User: The target is a HicB-like antitoxin from Paracoccaceae, part of a bacterial toxin-antitoxin system; the sequence may be only one domain of it. The binder is a nanobody.
Target sequence: MEYIYSVLIDKNSGSWTARCPAMEEFGARTGGETKEEALTHLHGILLMILLDLEEKELAIPTDKMVLNGAKITINTGTE
Starting nanobody: QVQLQESGGGLVQAGGSLRLSCAASGRDSSFQLMGWFRQAPGKEREFVAAIFDDNNFTNYADSVKGRFTISRDNAKNTVYLQMNSLKPEDTAVYYCAAFNITRRSIFPGYWGQGTQVTVSS

The predicted pose of the binder on its target:
Amino acid sequence: MEYIYSVLIDKNSGSWTARCPAMEEFGARTGGETKEEALTHLHGILLMILLDLEEKELAIPTDKMVLNGAKITINTGTE
Amino acid sequence: QVQLQESGGGLVQAGGSLRLSCAASGRDSSFQLMGWFRQAPGKEREFVAAIFDDNNFTNYADSVKGRFTISRDNAKNTVYLQMNSLKPEDTAVYYCAAFNITRRSIFPGYWGQGTQVTVSS
Repeated sequence: MEYIYSVLIDKNSGSWTARCPAMEEFGARTGGETKEEALTHLHGILLMILLDLEEKELAIPTDKMVLNGAKITINTGTE
Repeated sequence: QVQLQESGGGLVQAGGSLRLSCAASGRDSSFQLMGWFRQAPGKEREFVAAIFDDNNFTNYADSVKGRFTISRDNAKNTVYLQMNSLKPEDTAVYYCAAFNITRRSIFPGYWGQGTQVTVSS
């Protein structure tokens, strides 16, 4: 299954924060020393959460639109 | 194949502490992302904590932030969950999970069999 979410990326005090508003209550907030590292970490966290939601057959949160945000694609490999 | 073995569960009074362990064994048992989930009786399984293999970042569910700490020992292929200030609502079966995130496709998610944590008031 393929999922696309809006994400927010910010630089704070020399590090980067990436978060996914639609999934933030599930812990979809992370960081890194670079923008790419923060997004890679967020990708892994989102994948982990989505796999758990799919296994439990729970509702998958719909995307929350963000201004000037990026998109992240997560493929769980299930269809 | 990979096996995940959880341990360290048990009965504890509210305010107490427990440390869970999850040892990965088998071929290719080094993982880039490992984490913990829990399922309380009559509730759905929920995310608790995750840690990357580089130890640069950890992530926690809001309900456990400040009380739980995830760590790993890469030499032992083991991830730990230190649980402090336990509450009755932390009572659940705790499951270890492991993933390889470098491929973006489903790399078989591995789950342990679970360890029971019971927190009495």
Where is the site?

Reply: The modelled site centres on a target helix, from Gly44 to Lys56, where greasy Ile45, Leu47, Met48 and Leu51 sit near acidic Asp52 and Glu55. Beside it lie Glu37, His41 and the strand stretch Arg29 to Gly32. Both the structures and the outcomes here are computed, so take each binding effect as a forecast, not a measurement.

User: The starting design is the current lead. Describe the binding consequence of D54S, in CDR2.

Reply: Decline, by prediction. Asp54 gives way to a smaller, uncharged serine. Neither version has a reliably modelled placement on the target, so no contact can explain the drop. The starting design stays the lead.

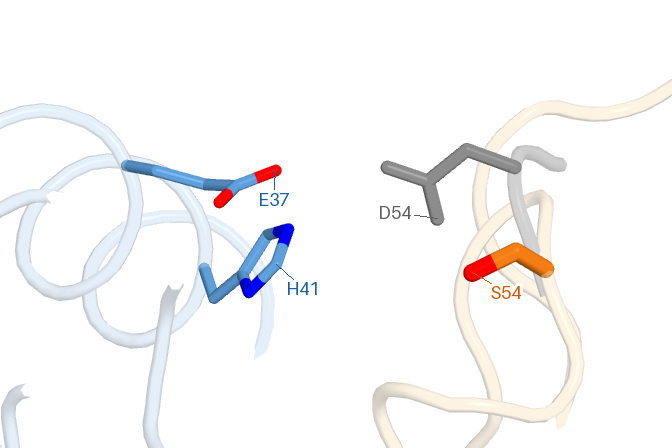
D54S in close-up, with the old side chain gray, the new one orange, and target residues Glu37 and His41 blue. These views use one predicted model apiece and draw its polar contacts as dashes; only those that persist from model to model count as bonds in the text.

User: How would you rate F107K, in CDR3, as a modification to the binder's binding?

Reply: Beneficial, most likely, and by a large predicted margin. The start has no dependable pose, so Phe107's role is unknown. Lys107 makes no lasting contact with the target, so the contacts don't account for the gain. Perhaps a charged side chain simply suits an exposed position better than a greasy ring. This mutant becomes the current lead.

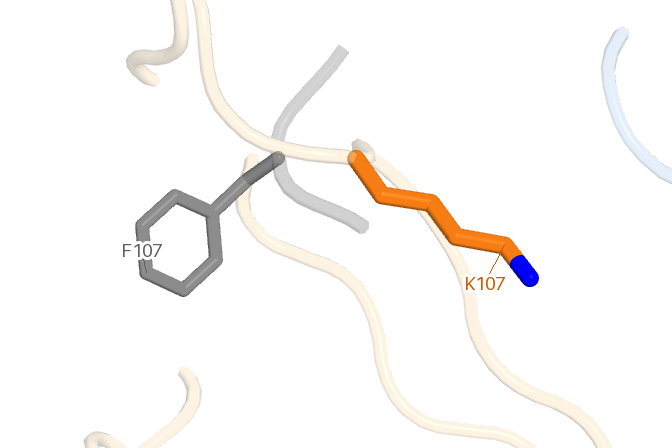
F107K in close-up, with no target residue near enough to be drawn.

User: Is I106R, next door in CDR3, expected to increase the affinity of the binder for the target?

Reply: No; a decrease is expected. Ile106 has no lasting target contact in the lead, while Arg106 only brushes the target's Thr78 and Glu79. Arginine and glutamate carry opposite charges, yet that slight touch brings no predicted benefit, and the contacts don't show why. The lead is unchanged.

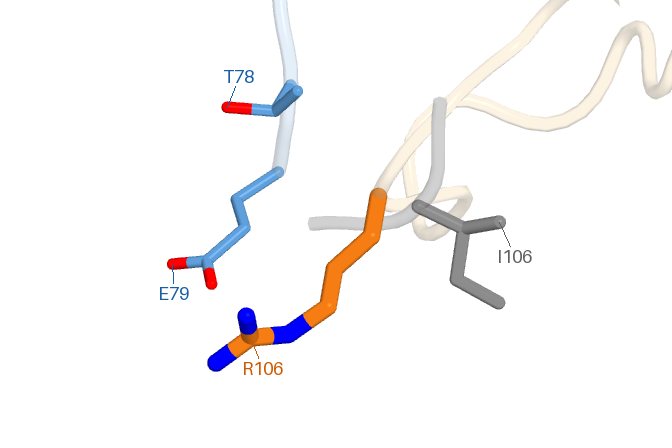
I106R in close-up, with target residues Thr78 and Glu79.

User: What does F57L, in CDR2, do to binding?

Reply: It weakens binding, with a large predicted loss. In the lead, Phe57 rests against the target's Gly31 and His41. With Leu57, the model no longer finds a trustworthy pose. Leucine is greasy but has no aromatic ring, which may be what this spot misses. Phe57 stays.

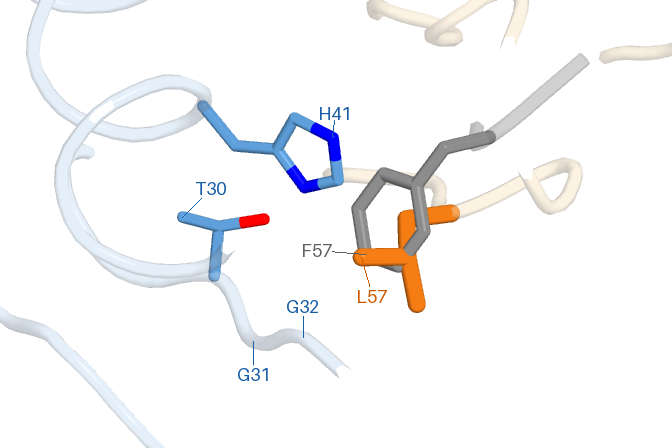
F57L in close-up, with target residues Thr30, Gly31, Gly32 and His41.

User: Is the binding of the binder to the target lower or higher after I101R, in CDR3?

Reply: Lower, and the predicted drop is large. Ile101 sits against the target's Leu47, one greasy side chain on another. Arg101 would bring a positive charge there, probably a poor match, and the mutant has no dependable pose. Ile101 is kept.

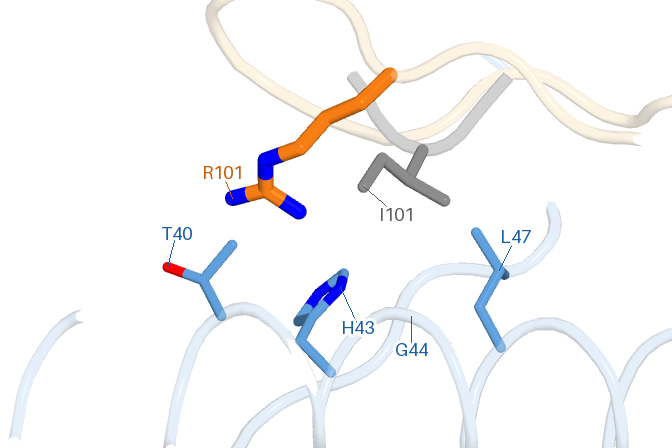
I101R in close-up, with target residues Thr40, His43, Gly44 and Leu47.

User: Describe the binding consequence of F52Y, in CDR2.

Reply: Decline, again a large one in the predictions. Phe52 lies on the target's His41 and Ile45. Tyrosine keeps the ring but adds a polar hydroxyl, which may be unwelcome in a largely greasy contact. No reliable placement survives, and the lead stands.

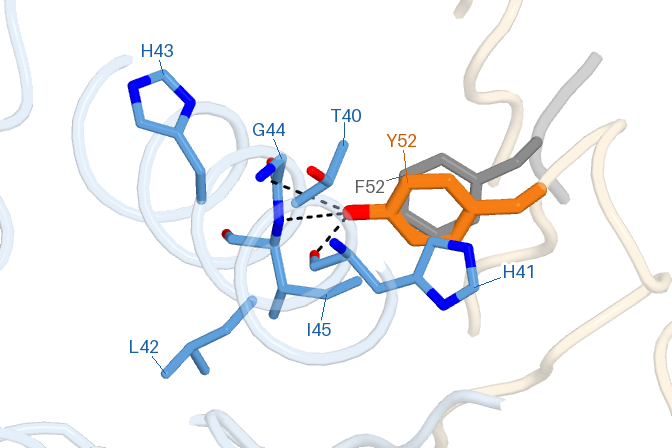
F52Y in close-up, with target residues Thr40, His41, Leu42, His43, Gly44 and Ile45.

User: Rate a mutant with three substitutions: L33V in CDR1, F57Y in CDR2 and N100L in CDR3.

Reply: Harmful, most likely, by a wide margin. In the lead, Leu33 fills in against the target's Gly44 and Met48, Phe57 covers Gly31 and His41, and Asn100 grazes Leu47. The mutant's pose can't be trusted, so none of the new contacts can be read. The three came together, so blame can't be assigned. None is carried forward.

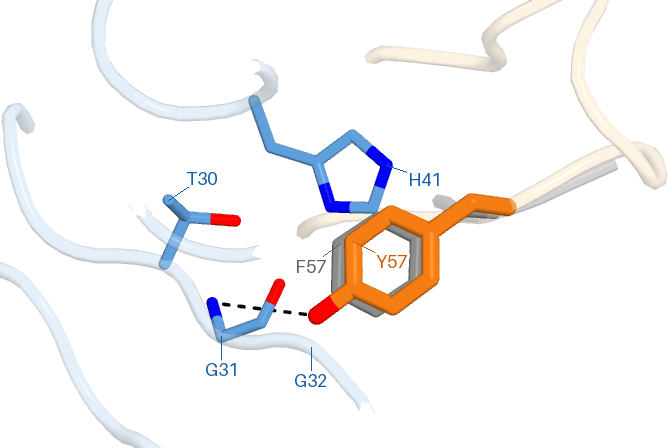
F57Y in close-up, with target residues Thr30, Gly31, Gly32 and His41.

User: Is the combination of F57W in CDR2 with S105G and I106R in CDR3 expected to increase affinity?

Reply: Yes, an increase is expected. Trp57 keeps Phe57's contacts with the target's Gly31 and His41, adds Gly32, and gains hydrogen bonds to Thr30 and to the backbone of Gly31. Positions 105 and 106 have no lasting target contact before or after. The larger aromatic side chain is a plausible source of the gain, but the substitutions weren't separated. All three enter the current lead.

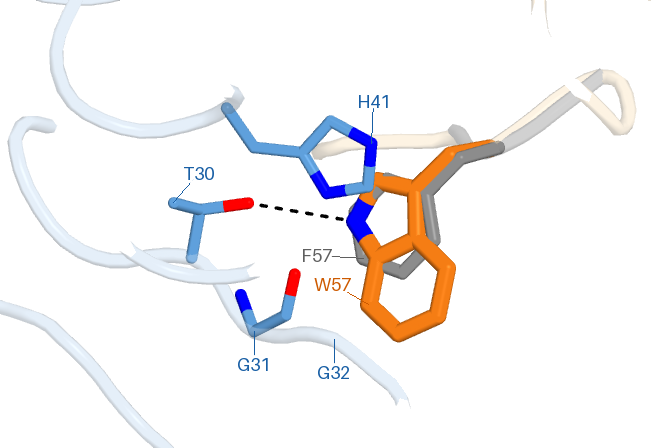
F57W in close-up, with target residues Thr30, Gly31, Gly32 and His41.

User: What do F52H and D54N in CDR2, together with P108V in CDR3, do to binding?

Reply: They weaken it, with a large predicted loss. In the lead, Phe52 covers the target's His41 and Ile45, Asp54 hydrogen-bonds to His41 despite lying near like-charged Glu37, and Pro108 rests on Leu51. The mutant has no dependable pose. Histidine is more polar than phenylalanine, which may suit Ile45 poorly, but the three effects can't be separated. The lead holds.

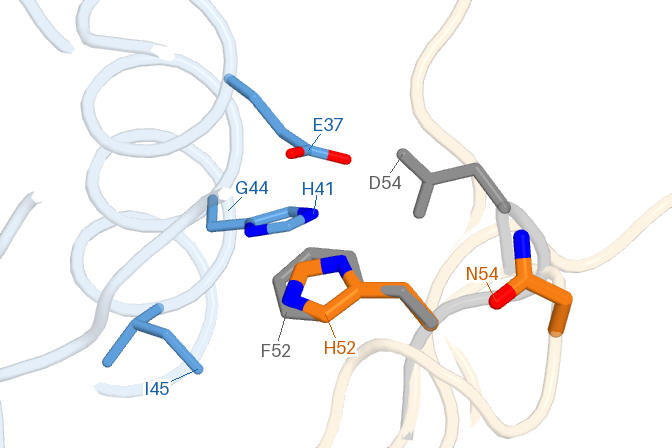
F52H and D54N, laid onto the earlier design's pose, with target residues Glu37, His41, Gly44 and Ile45.

User: Is binding lower or higher after D54N and N55R in CDR2 plus P108T in CDR3?

Reply: Lower, by a large predicted margin. The pose shifts. Asn54 loses the hydrogen bond to the target's His41, Arg55 has no lasting contact where Asn55 had grazed Glu37, and Thr108 only skims Leu51. Elsewhere, the binder's Arg45 loses its salt bridge with Glu55, while Phe37 and Phe47 move onto Ile45. The shift may matter more than any one substitution. None is kept.

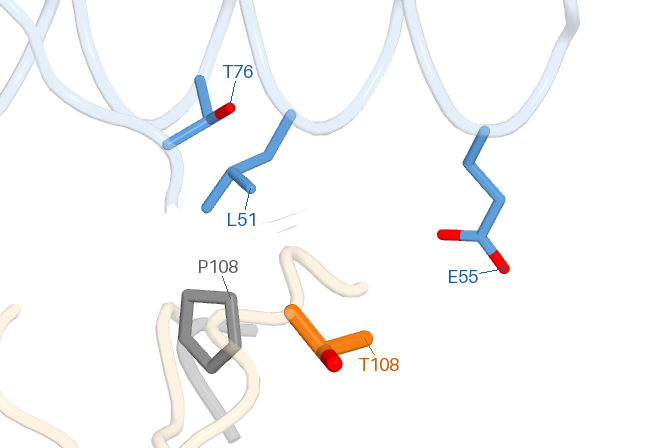
P108T in close-up, with target residues Leu51, Glu55 and Thr76.

User: Describe the binding consequence of L33V in CDR1 with F99L and G109E in CDR3.

Reply: Decline, predicted to be large. Val33 keeps the target's Met48 but loses Gly44. Leu99 touches Leu47 and Met48, where Phe99 touched Met48 and Leu51. Glu109 lies on Leu51 but close to Glu55, and those like charges probably repel. Binder residues Phe37, Phe47 and Ala50 also lose contacts with the helix. No single substitution can be blamed, and the lead remains.

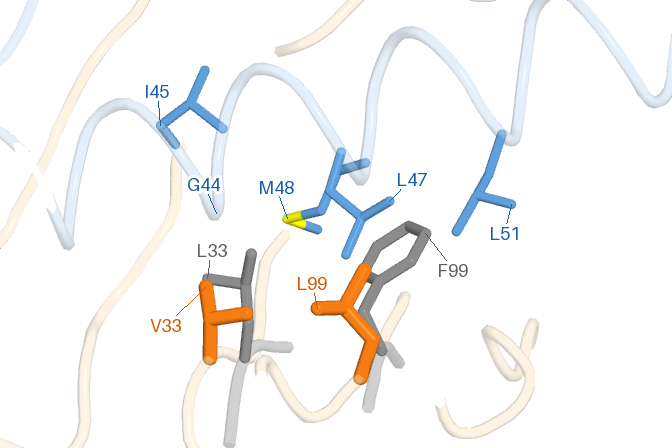
F99L and L33V in close-up, with target residues Gly44, Ile45, Leu47, Met48 and Leu51.

User: How do you rate F52Y and D54N in CDR2 with R103G in CDR3?

Reply: Harmful, most likely, and strongly so. The lead's Phe52 contacts with the target's His41 and Ile45, and Asp54's hydrogen bond to His41, sit in a pose the model can't reproduce here. Arg103 had no lasting contact to lose. F52Y alone also scored a large predicted loss on an earlier lead, so it may contribute. The lead is unchanged.

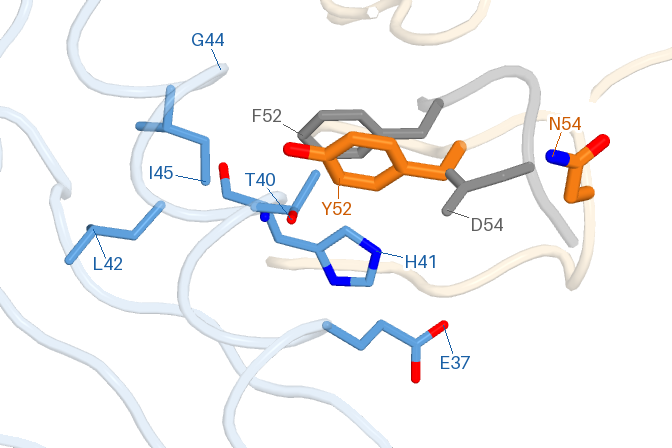
F52Y and D54N in close-up, with target residues Glu37, Thr40, His41, Leu42, Gly44 and Ile45.

User: Is N55I, in CDR2, expected to increase affinity?

Reply: No; a large decrease is expected. Asn55 just reaches the target's Glu37, and Ile55 makes no lasting contact. A greasy side chain is probably a poor partner for that charge. Nearby, Trp57 loses its hydrogen bonds to Thr30 and the Gly31 backbone, and Asn59 loses its packing against Thr30. Asn55 stays.

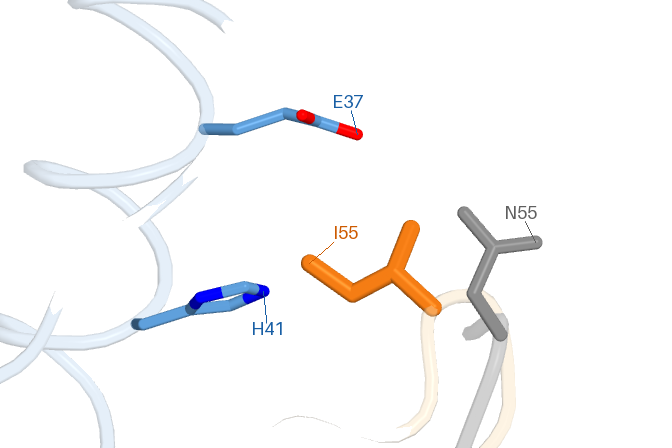
N55I in close-up, with target residues Glu37 and His41.

User: What does combining L33N in CDR1 with F52Y and N59G in CDR2 do to binding?

Reply: It weakens binding, and the predicted loss is large. Leu33 and Phe52 give up greasy contacts with the target's helix. Asn59 hydrogen-bonds to Thr30 and the Arg29 backbone and also lies against Thr30 and Ile45; glycine has no side chain to replace that. The pose is unreliable, and the shares can't be split. The lead stays.

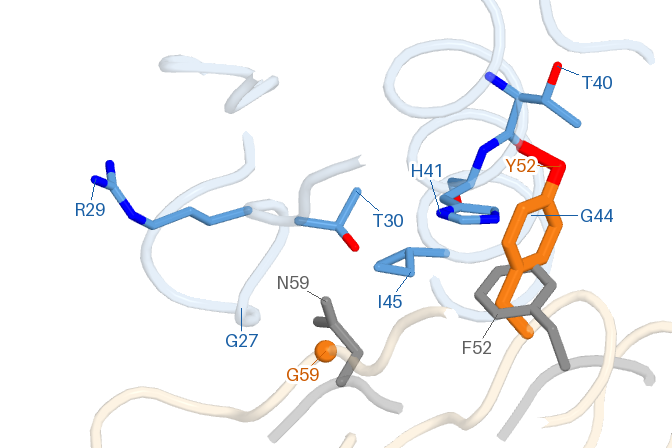
F52Y and N59G in close-up, with target residues Gly27, Arg29, Thr30, Thr40, His41, Gly44 and Ile45.

User: Is binding lower or higher after F99A, in CDR3?

Reply: Lower, by prediction. Phe99 spans the target's Met48 and Leu51; Ala99 reaches only Met48, probably because it is too small. Arg45 of the binder loses its salt bridge with Glu55, though Asp62 gains one with Arg29. Phe99 remains in the lead.

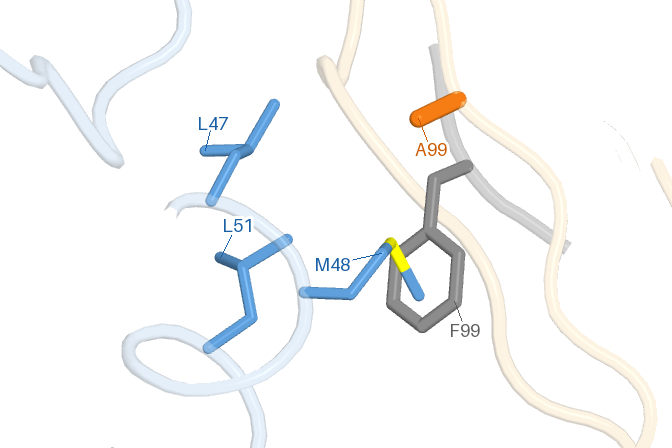
F99A in close-up, with target residues Leu47, Met48 and Leu51.

User: And F99V, at the same position: its binding consequence?

Reply: Improvement, by prediction. Val99 keeps the target's Met48 and Leu51 and adds Leu47. A compact, greasy side chain appears to fit here. The binder's Arg45 trades its salt bridge with Glu55 for contacts with Asp52 and Leu58, and Phe37 gains Ile49. This mutant becomes the current lead.

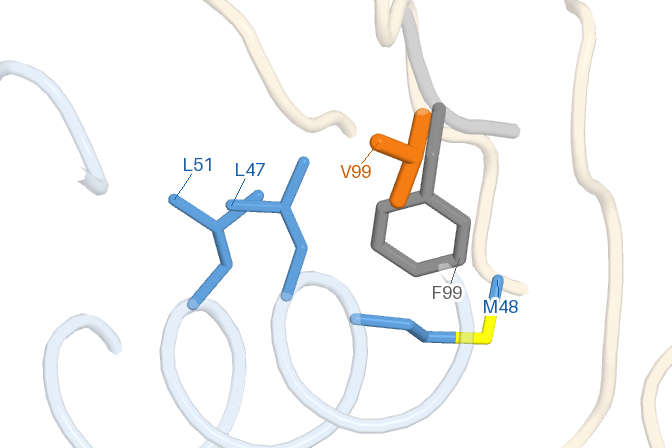
F99V in close-up, with target residues Leu47, Met48 and Leu51.

User: Which design is best overall?

Reply: The F99V mutant, which also carries F107K, F57W, S105G and I106R. It is predicted to bind far better than the start, with a confidently modelled interface.
Final nanobody: QVQLQESGGGLVQAGGSLRLSCAASGRDSSFQLMGWFRQAPGKEREFVAAIFDDNNWTNYADSVKGRFTISRDNAKNTVYLQMNSLKPEDTAVYYCAAVNITRRGRKPGYWGQGTQVTVSS

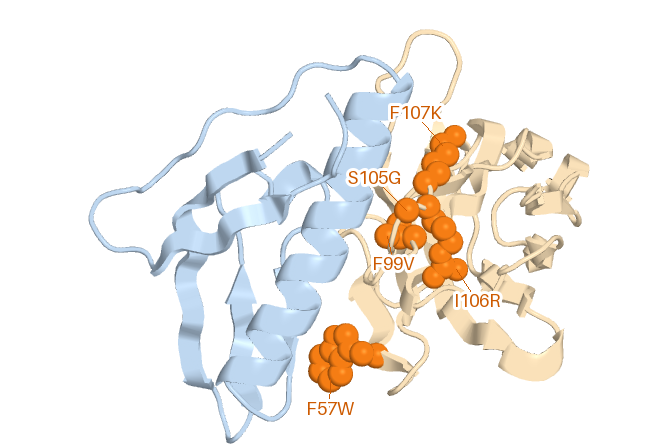
The whole final complex, with the target pale blue, the binder pale orange, and the side chains that differ from the start as orange spheres.

User: So what does this target want from a binder?

Reply: The predictions favor a greasy CDR surface against the target's helix, edged with polar contacts. Phe52 covers His41, Gly44 and Ile45, and every change tried there, alone or combined, goes with a large loss. Position 99 favors valine over phenylalanine, with alanine too small; leucine was tried only in company. Ile101 should stay greasy against Leu47, since arginine does badly. Leu33 on Met48 and Pro108 on Leu51 look worth keeping, though their replacements were never tested alone.

Toward the strand, position 57 favors a large aromatic: tryptophan meets Thr30, Gly31, Gly32 and His41, while leucine fares poorly. Asn55 hydrogen-bonds to Glu37 in the final model, and isoleucine there is costly. Asn59 bonds to Thr30 and to the Gly27 and Arg29 backbones, but its value was never isolated. In the framework, Arg45 forms a salt bridge with Asp52, and Trp111 adds a hydrogen bond to the same residue; neither was varied.

Avoid charge against Leu47, greasy side chains facing Glu37 and, more tentatively, extra negative charge near Glu55. Lys107 is a reminder that a large predicted gain can come without any direct contact to explain it.